The target is the DPCK domain of pig (Sus scrofa) bifunctional coenzyme A synthase.

Target sequence: VIGLTGISGSGKSSVAQRLKGLGAYVIDSDQLGHRSYAPGGPAYQPVVEAFGTDILHKDGTINRKVLGSRVFGNKKQLKILTDIVWPVIAKLAREEVDQAVAEGKRVCVIDAAVLLEAGWQNMVHEVWTVVIPETEAVRRIVERDGLSEAAAQSRLQSQMSGQQLVDQSHVVLSTLWEPHVTQRQVEKAWALLQKRISEAPSDP

Starting binder sequence: SPYFAISVEEIVEAAKELKKKFKNKKEFKKLIEESLKLYGFDLKNPEKAPKRGEKSLEEILEIVESQ

The predicted pose of the binder on its target:
Amino acid sequence: VIGLTGISGSGKSSVAQRLKGLGAYVIDSDQLGHRSYAPGGPAYQPVVEAFGTDILHKDGTINRKVLGSRVFGNKKQLKILTDIVWPVIAKLAREEVDQAVAEGKRVCVIDAAVLLEAGWQNMVHEVWTVVIPETEAVRRIVERDGLSEAAAQSRLQSQMSGQQLVDQSHVVLSTLWEPHVTQRQVEKAWALLQKRISEAPSDP
Amino acid sequence: SPYFAISVEEIVEAAKELKKKFKNKKEFKKLIEESLKLYGFDLKNPEKAPKRGEKSLEEILEIVESQ
């Protein structure tokens, strides 16, 4: 199991899609997060109990904009939310890995921006990090999301830095260069991964 | 230490290619400097560069200054 991470704007999704094209089973942790507190999901009731029913739409689904505004810039409120949701996401990710292995998938990728913040490196064999310079990340966030430069910088400052991620990584890739260079890096890392898998004593 | 999926030689070639799309040499040079720091290059301690670091940060930056 590979944990794939990177700062906002790093192009982590491009790397994830390239890995999928090579045969990896990619698990999107953001999708698992949304499933975790959907109605009937394991985190729905605890989140509603913690934040109150005024975070709900009329149909009983959680209004993500309202919930987001309650935790934005509020470390205490964010910790309440993450203490509920992150363990549920971790459980759902393990279940999806187990299912993918049962279906014959040999490589699973947990695609998670918060991989290291959430302590999910303990669920994976390797941490792979996608990096770009912070200056370029800001430019990409501004262009993609229409944020001000200051807002993009603030988002990055609330996260682990690229260097902090690199320091805890087994493999480092970059999307700074032309797309064919991204592909070359992914292919090299994939080939070496296949070699490590074939040399493992008892793991598929 | 991590495995970097791009070698120093590949960085040099990728930087030459990327430079062609930049109009501002100062911005490009700064971008490359920031990128190389993430790969563990250190201008103050060049002996700590990766094993294939016969090319230094300064050599790579010469690419930025040339046509």

All structures and binding changes here are computed predictions, not measurements.

## Design 1

Does the binder's affinity improve with tryptophan in place of both Pro2 and Tyr3, and lysine in place of Tyr39? No, predicted affinity drops sharply, so the starting design remains the running best.

Originally, the loop residues Pro2 and Tyr3 lie along target His170 to Val172, with Tyr3 making backbone hydrogen bonds, while Tyr39 in helix 2 hydrogen-bonds to target Trp177. The mutant cannot be placed reliably, leaving the cause unresolved.

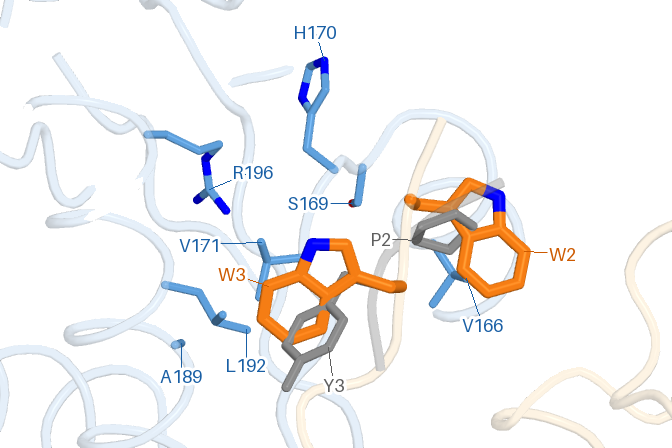
Tryptophan in place of Pro2 and Tyr3 (old side chains gray, new orange), near target His170, Val171 and Leu192 (blue). Only one of the repeated predictions is pictured each time, with dashes for its possible hydrogen bonds; the description keeps to bonds found in a majority of the models.

## Design 2

Is it good or bad news to put valine in place of Ala14, glutamate in place of Leu18 and valine in place of Ile32? Bad news: predicted binding is far weaker, and the mutations are dropped.

Val14 keeps alanine's contacts, but the shorter Val32 hardly reaches target Trp177. In helix 1, Leu18 covers target Leu176 and Trp177; glutamate loses Leu176 and, despite a hydrogen bond, brings negative charge beside target Glu178. Repulsion and poorer hydrophobic cover may both contribute.

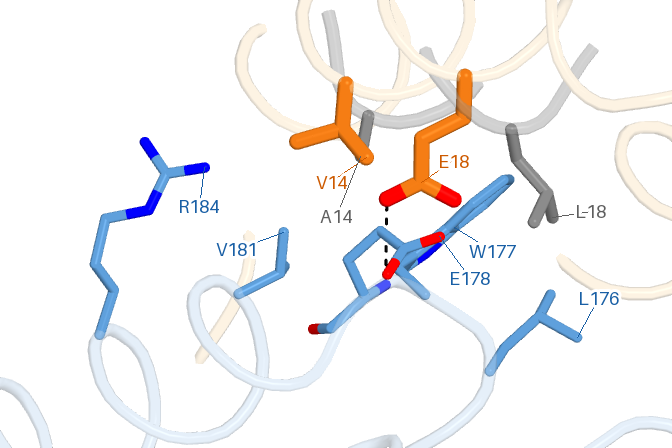
Glutamate in place of Leu18 and valine in place of Ala14, near target Trp177, Glu178 and Val181.

## Design 3

What's the likely effect of tyrosine in place of Phe4 and phenylalanine in place of Leu38? Likely no real change, and neither is kept.

In helix 2, Phe38 adds target Pro133 to leucine's contacts. However, Tyr4 loses target Val166 and binder Tyr39 loses its hydrogen bond, so gains and losses may cancel.

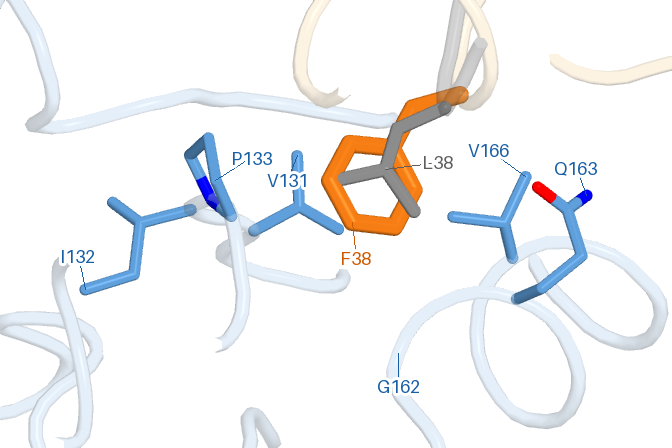
Phenylalanine in place of Leu38, near target Val131, Pro133 and Gln163.

## Design 4

Is binding better or worse with proline in place of Ala14, lysine in place of Glu17 and phenylalanine in place of Leu38? Neither: it is predicted to be about the same, so the starting design stays.

Lys17 turns a like-charge pairing with target Glu178 into a salt bridge but gives up target His180. Pro14 and Phe38 keep their predecessors' partners, though proline can strain a helix and might offset a gain.

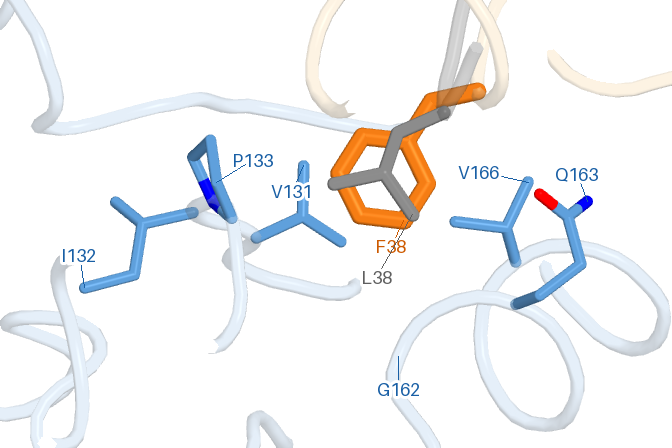
Phenylalanine in place of Leu38, beside target Ile132, Gly162 and Gln163.

## Design 5

What is predicted for phenylalanine in place of both Ser35 and Leu38? Improvement. This becomes the running best.

Ser35, in helix 2, touches only target Pro133, whereas phenylalanine also reaches target Ser174, Leu176 and Trp177. Its ring plausibly fills a largely hydrophobic hollow. Phe38 keeps leucine's partners, but this design cannot separate the two contributions.

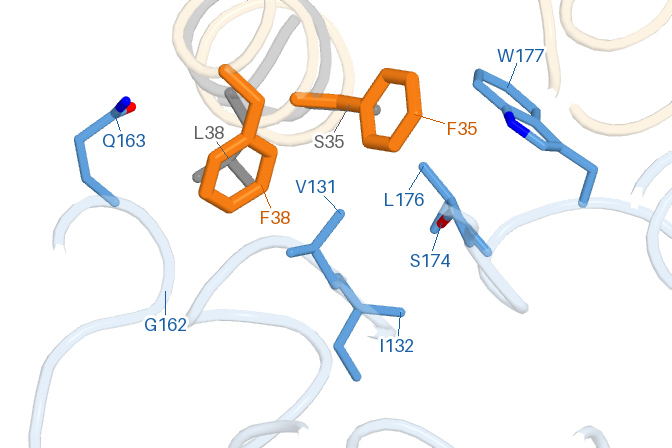
Phenylalanine in place of Ser35 and Leu38, near target Val131, Leu176 and Trp177.

## Design 6

Does affinity improve with aspartate in place of Asn24, glutamine in place of Phe35 and leucine in place of Phe38? No, predicted affinity drops, and the running best stands.

Position 24 lies in a loop off the interface, and Leu38 keeps the same partners. Gln35 still meets target Pro133, Leu176 and Trp177 and hydrogen-bonds to target Ser174, but a polar amide probably suits this patch less than an aromatic ring.

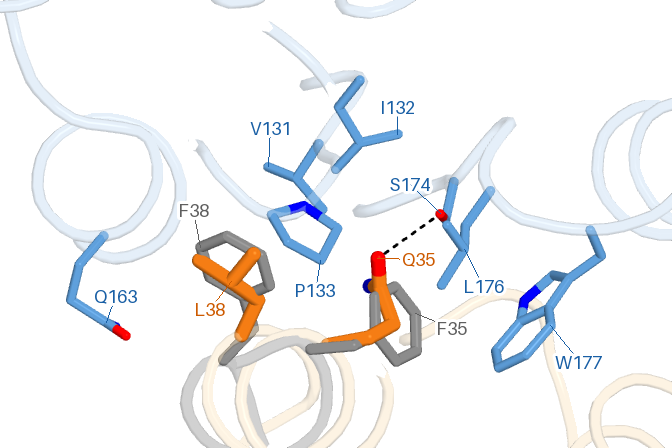
Glutamine in place of Phe35 and leucine in place of Phe38, near target Pro133, Ser174 and Trp177.

## Design 7

Is glutamate in place of Lys26, with leucine in place of Phe41, good or bad news? Good news: predicted binding improves, and both carry forward.

Neither position 26 in helix 2 nor position 41 in a loop makes steady contact with the target, before or after. The contacts do not explain this gain.

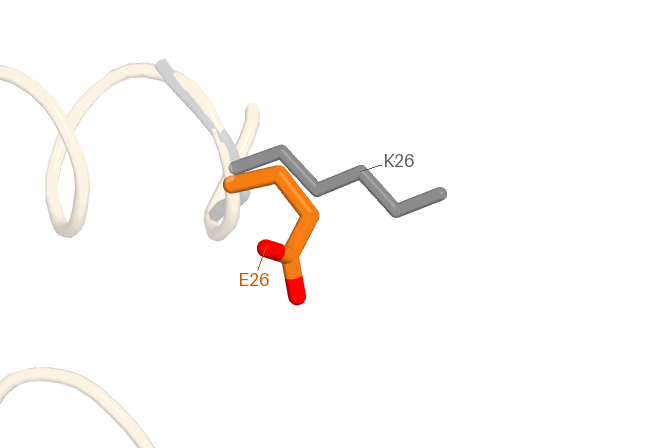
Glutamate in place of Lys26, with no target residue close enough to show.

## Design 8

What's the likely effect of tyrosine in place of Ala15 and asparagine in place of Glu17? Likely a large loss in binding, so both are discarded.

In helix 1, Tyr15 rests against target Trp177, which alanine only grazes. Asn17 loses target His180 and hardly reaches target Glu178, and the salt bridges from binder Glu10 to target Arg184 and binder Lys21 to target Glu178 disappear. The bulky ring may displace the helix.

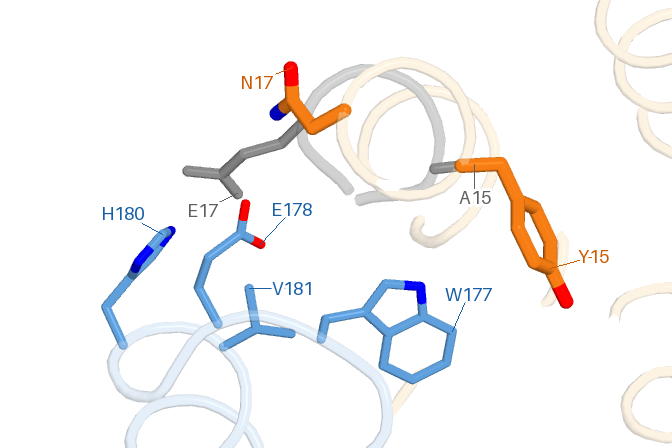
Tyrosine in place of Ala15 and asparagine in place of Glu17, near target Trp177, Glu178 and His180.

## Design 9

Is binding better or worse with leucine in place of Phe38, histidine in place of Arg52 and threonine in place of Ser56? Neither: the prediction is about the same, and nothing carries forward.

Positions 52 and 56 are off the interface. Leu38 holds target Val131 and Gln163 but releases Ile132 and Gly162, a loss apparently tolerated in this combination.

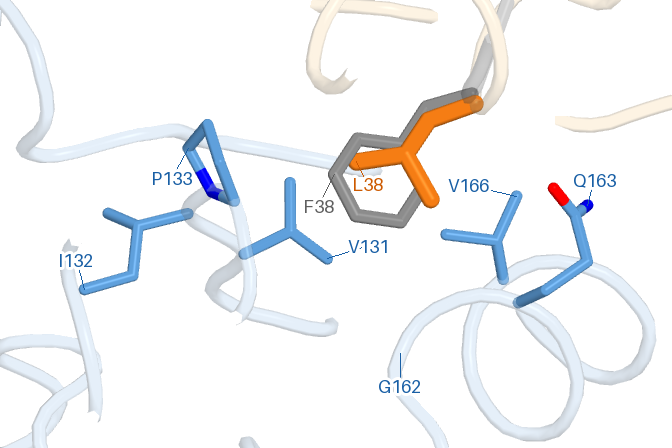
Leucine in place of Phe38, near target Val131, Ile132 and Gln163.

## Design 10

What binding change is expected from glutamine in place of Glu10 and lysine in place of Glu34? None. The running best stays.

Gln10 in helix 1 gives up salt bridges to target Arg184 and Lys188. Lys34 in helix 2 stays against target Pro133 and Thr135 but loses the hydrogen bond to Thr135. These polar links appear dispensable here, perhaps because water competes for them.

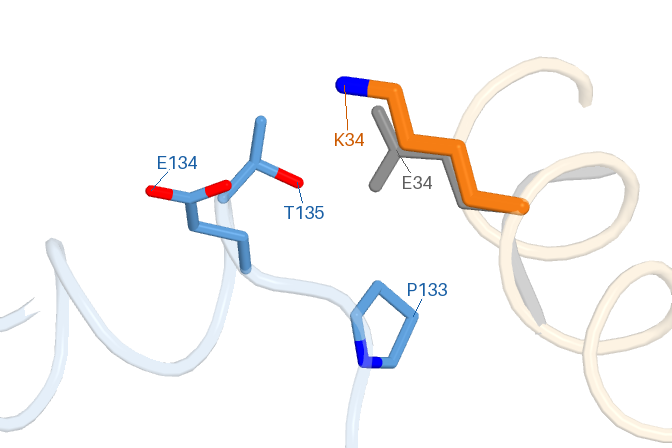
Lysine in place of Glu34, near target Pro133, Glu134 and Thr135.

## Design 11

Does leucine in place of Phe38, with glutamate in place of Ile63, improve affinity? No, computed affinity drops, and neither is kept.

Of phenylalanine's partners, Leu38 retains only target Gln163. Position 63 in helix 3 has no lasting target contact, but a charge there could unsettle the binder's fold. Either mutation might be responsible.

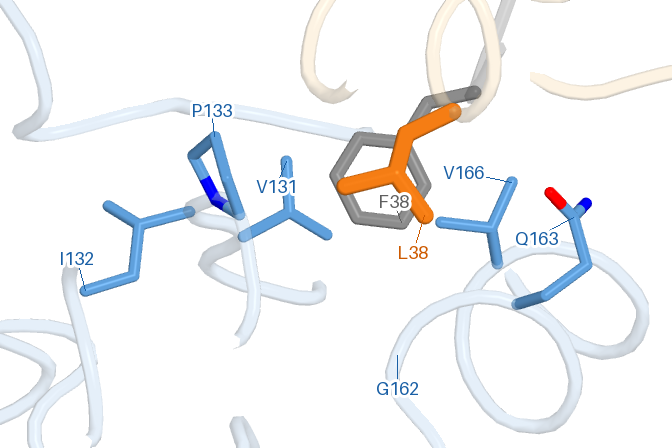
Leucine in place of Phe38, beside target Val131, Gly162 and Gln163.

## Design 12

Is lysine in place of both Glu17 and Phe38 good or bad news? Bad news: modelled binding weakens, so the running best stands.

Lys17 loses target His180 and this time forms no salt bridge with target Glu178, while binder Lys21 loses its own. Lys38 releases target Ile132 and Gln163, and its charge probably fits poorly on this uncharged patch.

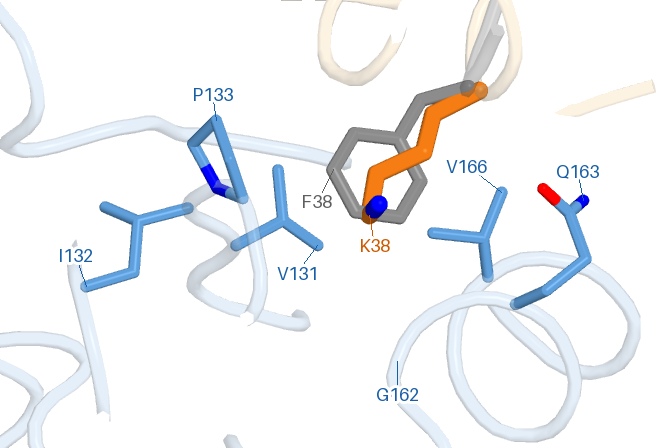
Lysine in place of Phe38, near target Val131, Ile132 and Gly162.

## Design 13

What's the likely effect of leucine in place of Ile6, tyrosine in place of Glu10 and valine in place of Phe35? Likely a large loss in binding; all are dropped.

In the running best, Ile6 in the opening loop and Phe35 both touch target Trp177, and Glu10 forms salt bridges. Disturbed packing around that tryptophan is plausible, but the mutant has no dependable bound structure to check.

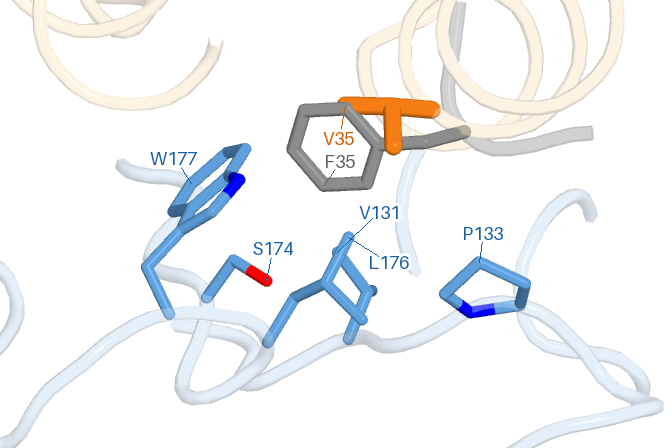
Valine in place of Phe35, near target Pro133, Leu176 and Trp177.

## Design 14

Is binding better or worse with serine in place of Ile6, leucine in place of Ala15 and methionine in place of Phe35? Far worse, by prediction, and none is kept.

Ser6 hydrogen-bonds to target Gln185 but leaves target Trp177, which Leu15 now presses against. Met35 loses target Ser174. The opening loop also slips, with binder Phe4 taking over Tyr3's backbone pairing to target His170, which suggests a wider disruption.

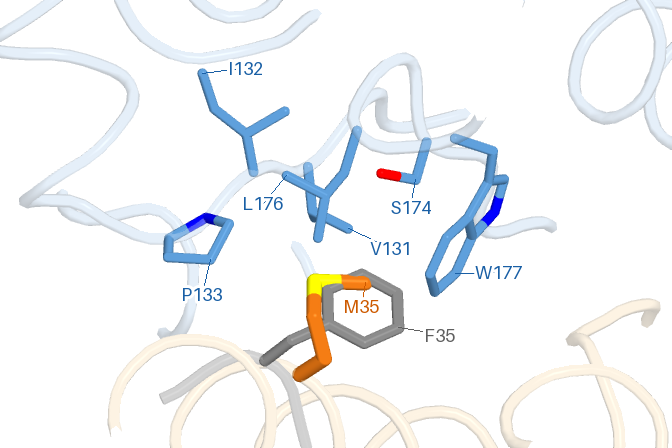
Methionine in place of Phe35, near target Pro133, Ser174 and Trp177.

## Design 15

Briefly, what is predicted for tyrosine in place of Phe4, leucine in place of Lys25 and tyrosine in place of Glu58? Slight improvement. All three join the running best.

Tyr4 touches target Val172 just as phenylalanine does, and positions 25 and 58, in helices 2 and 3, stay off the interface. The contacts offer no explanation.

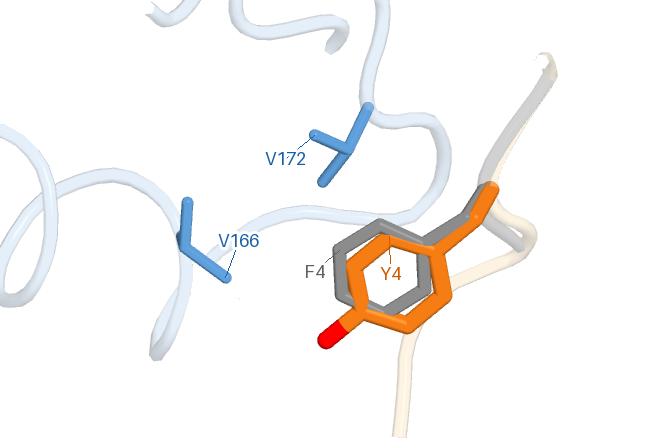
Tyrosine in place of Phe4, near target Val166 and Val172.

## Design 16

Does affinity improve with phenylalanine in place of Tyr4 and leucine in place of Phe38? No, predicted affinity dips slightly, so neither reversal is kept.

Phe4 regains target Val166, while Leu38 loses target Ile132. This fits a mild preference for a ring at position 38, although other designs show no consistent advantage.

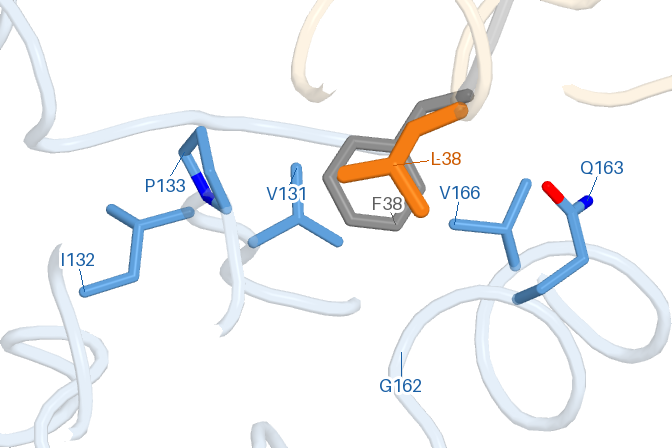
Leucine in place of Phe38, near target Ile132, Gln163 and Val166.

## Design 17

Is tryptophan in place of Ala15, with asparagine in place of Glu34, good or bad news? Bad news: predicted binding falls steeply, and both are discarded.

Trp15 reaches target Leu176 and Trp177, but binder Leu18, Leu31 and Ile32 lose target Leu176, Pro133 and Trp177, respectively. The large ring may crowd out its neighbours. Asn34 keeps the hydrogen bond to target Thr135 but loses one to the backbone of target Glu134.

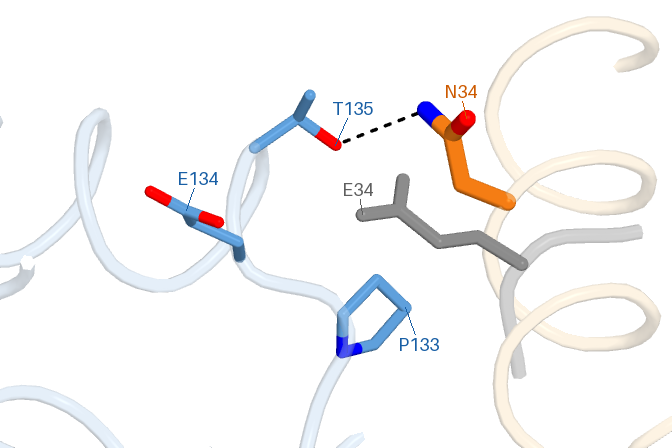
Asparagine in place of Glu34, near target Pro133, Glu134 and Thr135.

## Design 18

What's the likely effect of serine in place of Ala15, arginine in place of Glu54 and lysine in place of Leu61? Likely a slight gain in binding, making this the running best.

Serine, only a little larger than alanine, settles against target Trp177, apparently without crowding. Arg54 and Lys61 in helix 3 make no steady target contact, but may contribute indirectly.

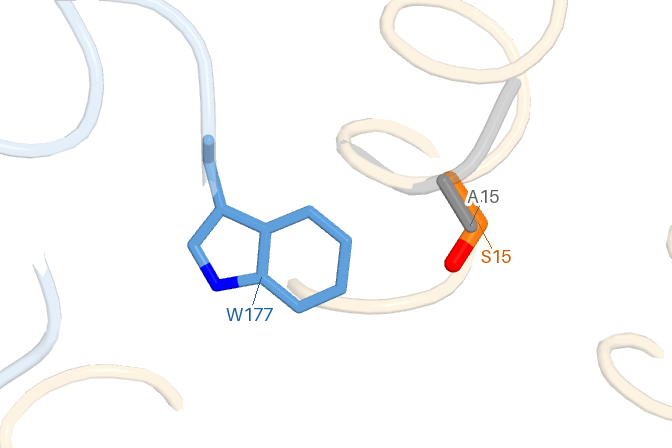
Serine in place of Ala15, beside target Trp177.

## Design 19

Is binding better or worse with histidine in place of Ala5 and asparagine in place of Lys21? Much worse, by prediction, so neither is kept.

In the opening loop, His5 keeps its backbone pairing with target Val172 and adds target Val171 and Ala189, but loses the hydrogen bond to target Lys188. Binder Glu10 loses its salt bridges, and Asn21 in helix 1 trades the bridge to target Glu178 for a hydrogen bond. Crowding and weaker charge pairing are both possible causes.

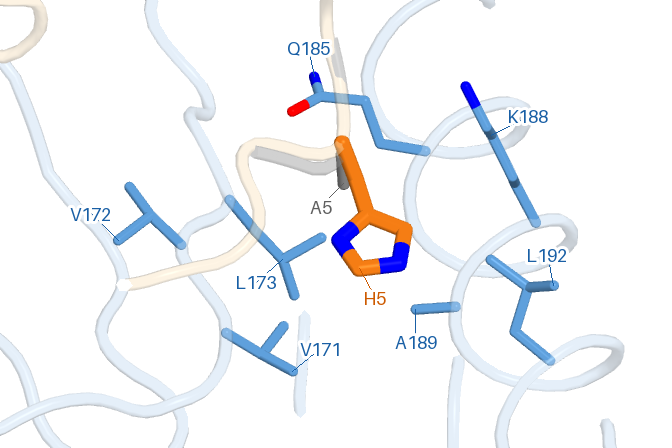
Histidine in place of Ala5, near target Val172, Gln185 and Lys188.

## What this target wants

Design 18 is the overall best, predicted to bind far better than the start. It carries Tyr4, Ser15, Leu25, Glu26, Phe35, Phe38, Leu41, Arg54, Tyr58 and Lys61.

Final binder sequence: SPYYAISVEEIVEASKELKKKFKNLEEFKKLIEEFLKFYGLDLKNPEKAPKRGRKSLYEIKEIVESQ

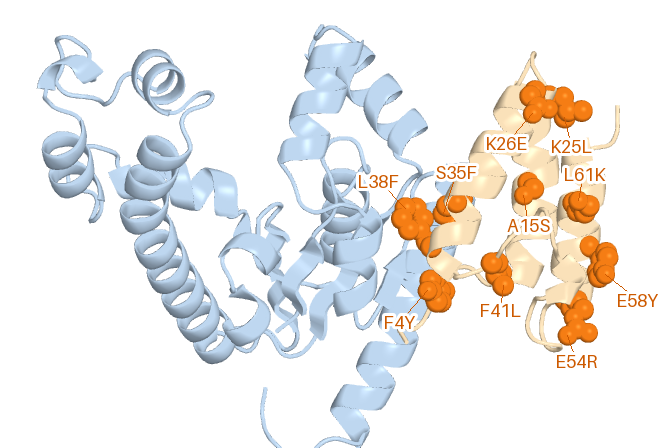
The final complex, with the target pale blue, the binder pale orange and side chains that differ from the start as orange spheres.

The predictions favor hydrophobic cover around target Leu176 and Trp177, supplied by binder Ile6, Ile11, Ala14, Leu18, Leu31, Ile32 and an aromatic Phe35. Binder position 15 appears to need something small, such as alanine or serine. At binder position 38, phenylalanine suits the patch around target Val131 and Gln163, with leucine sometimes tolerated.

They also favor backbone pairing from binder Tyr3 and a small Ala5 to the target's His170 to Val172 stretch, and a salt bridge from binder Lys21 to target Glu178. The charges on binder Glu10 and Glu34 seem less important.

Because the mutations come in groups, these preferences are inferences. On the binder, the predictions argue against bulk at positions 5 and 15, charge at 18 and 38, and smaller or more polar side chains at 6, 32 and 35.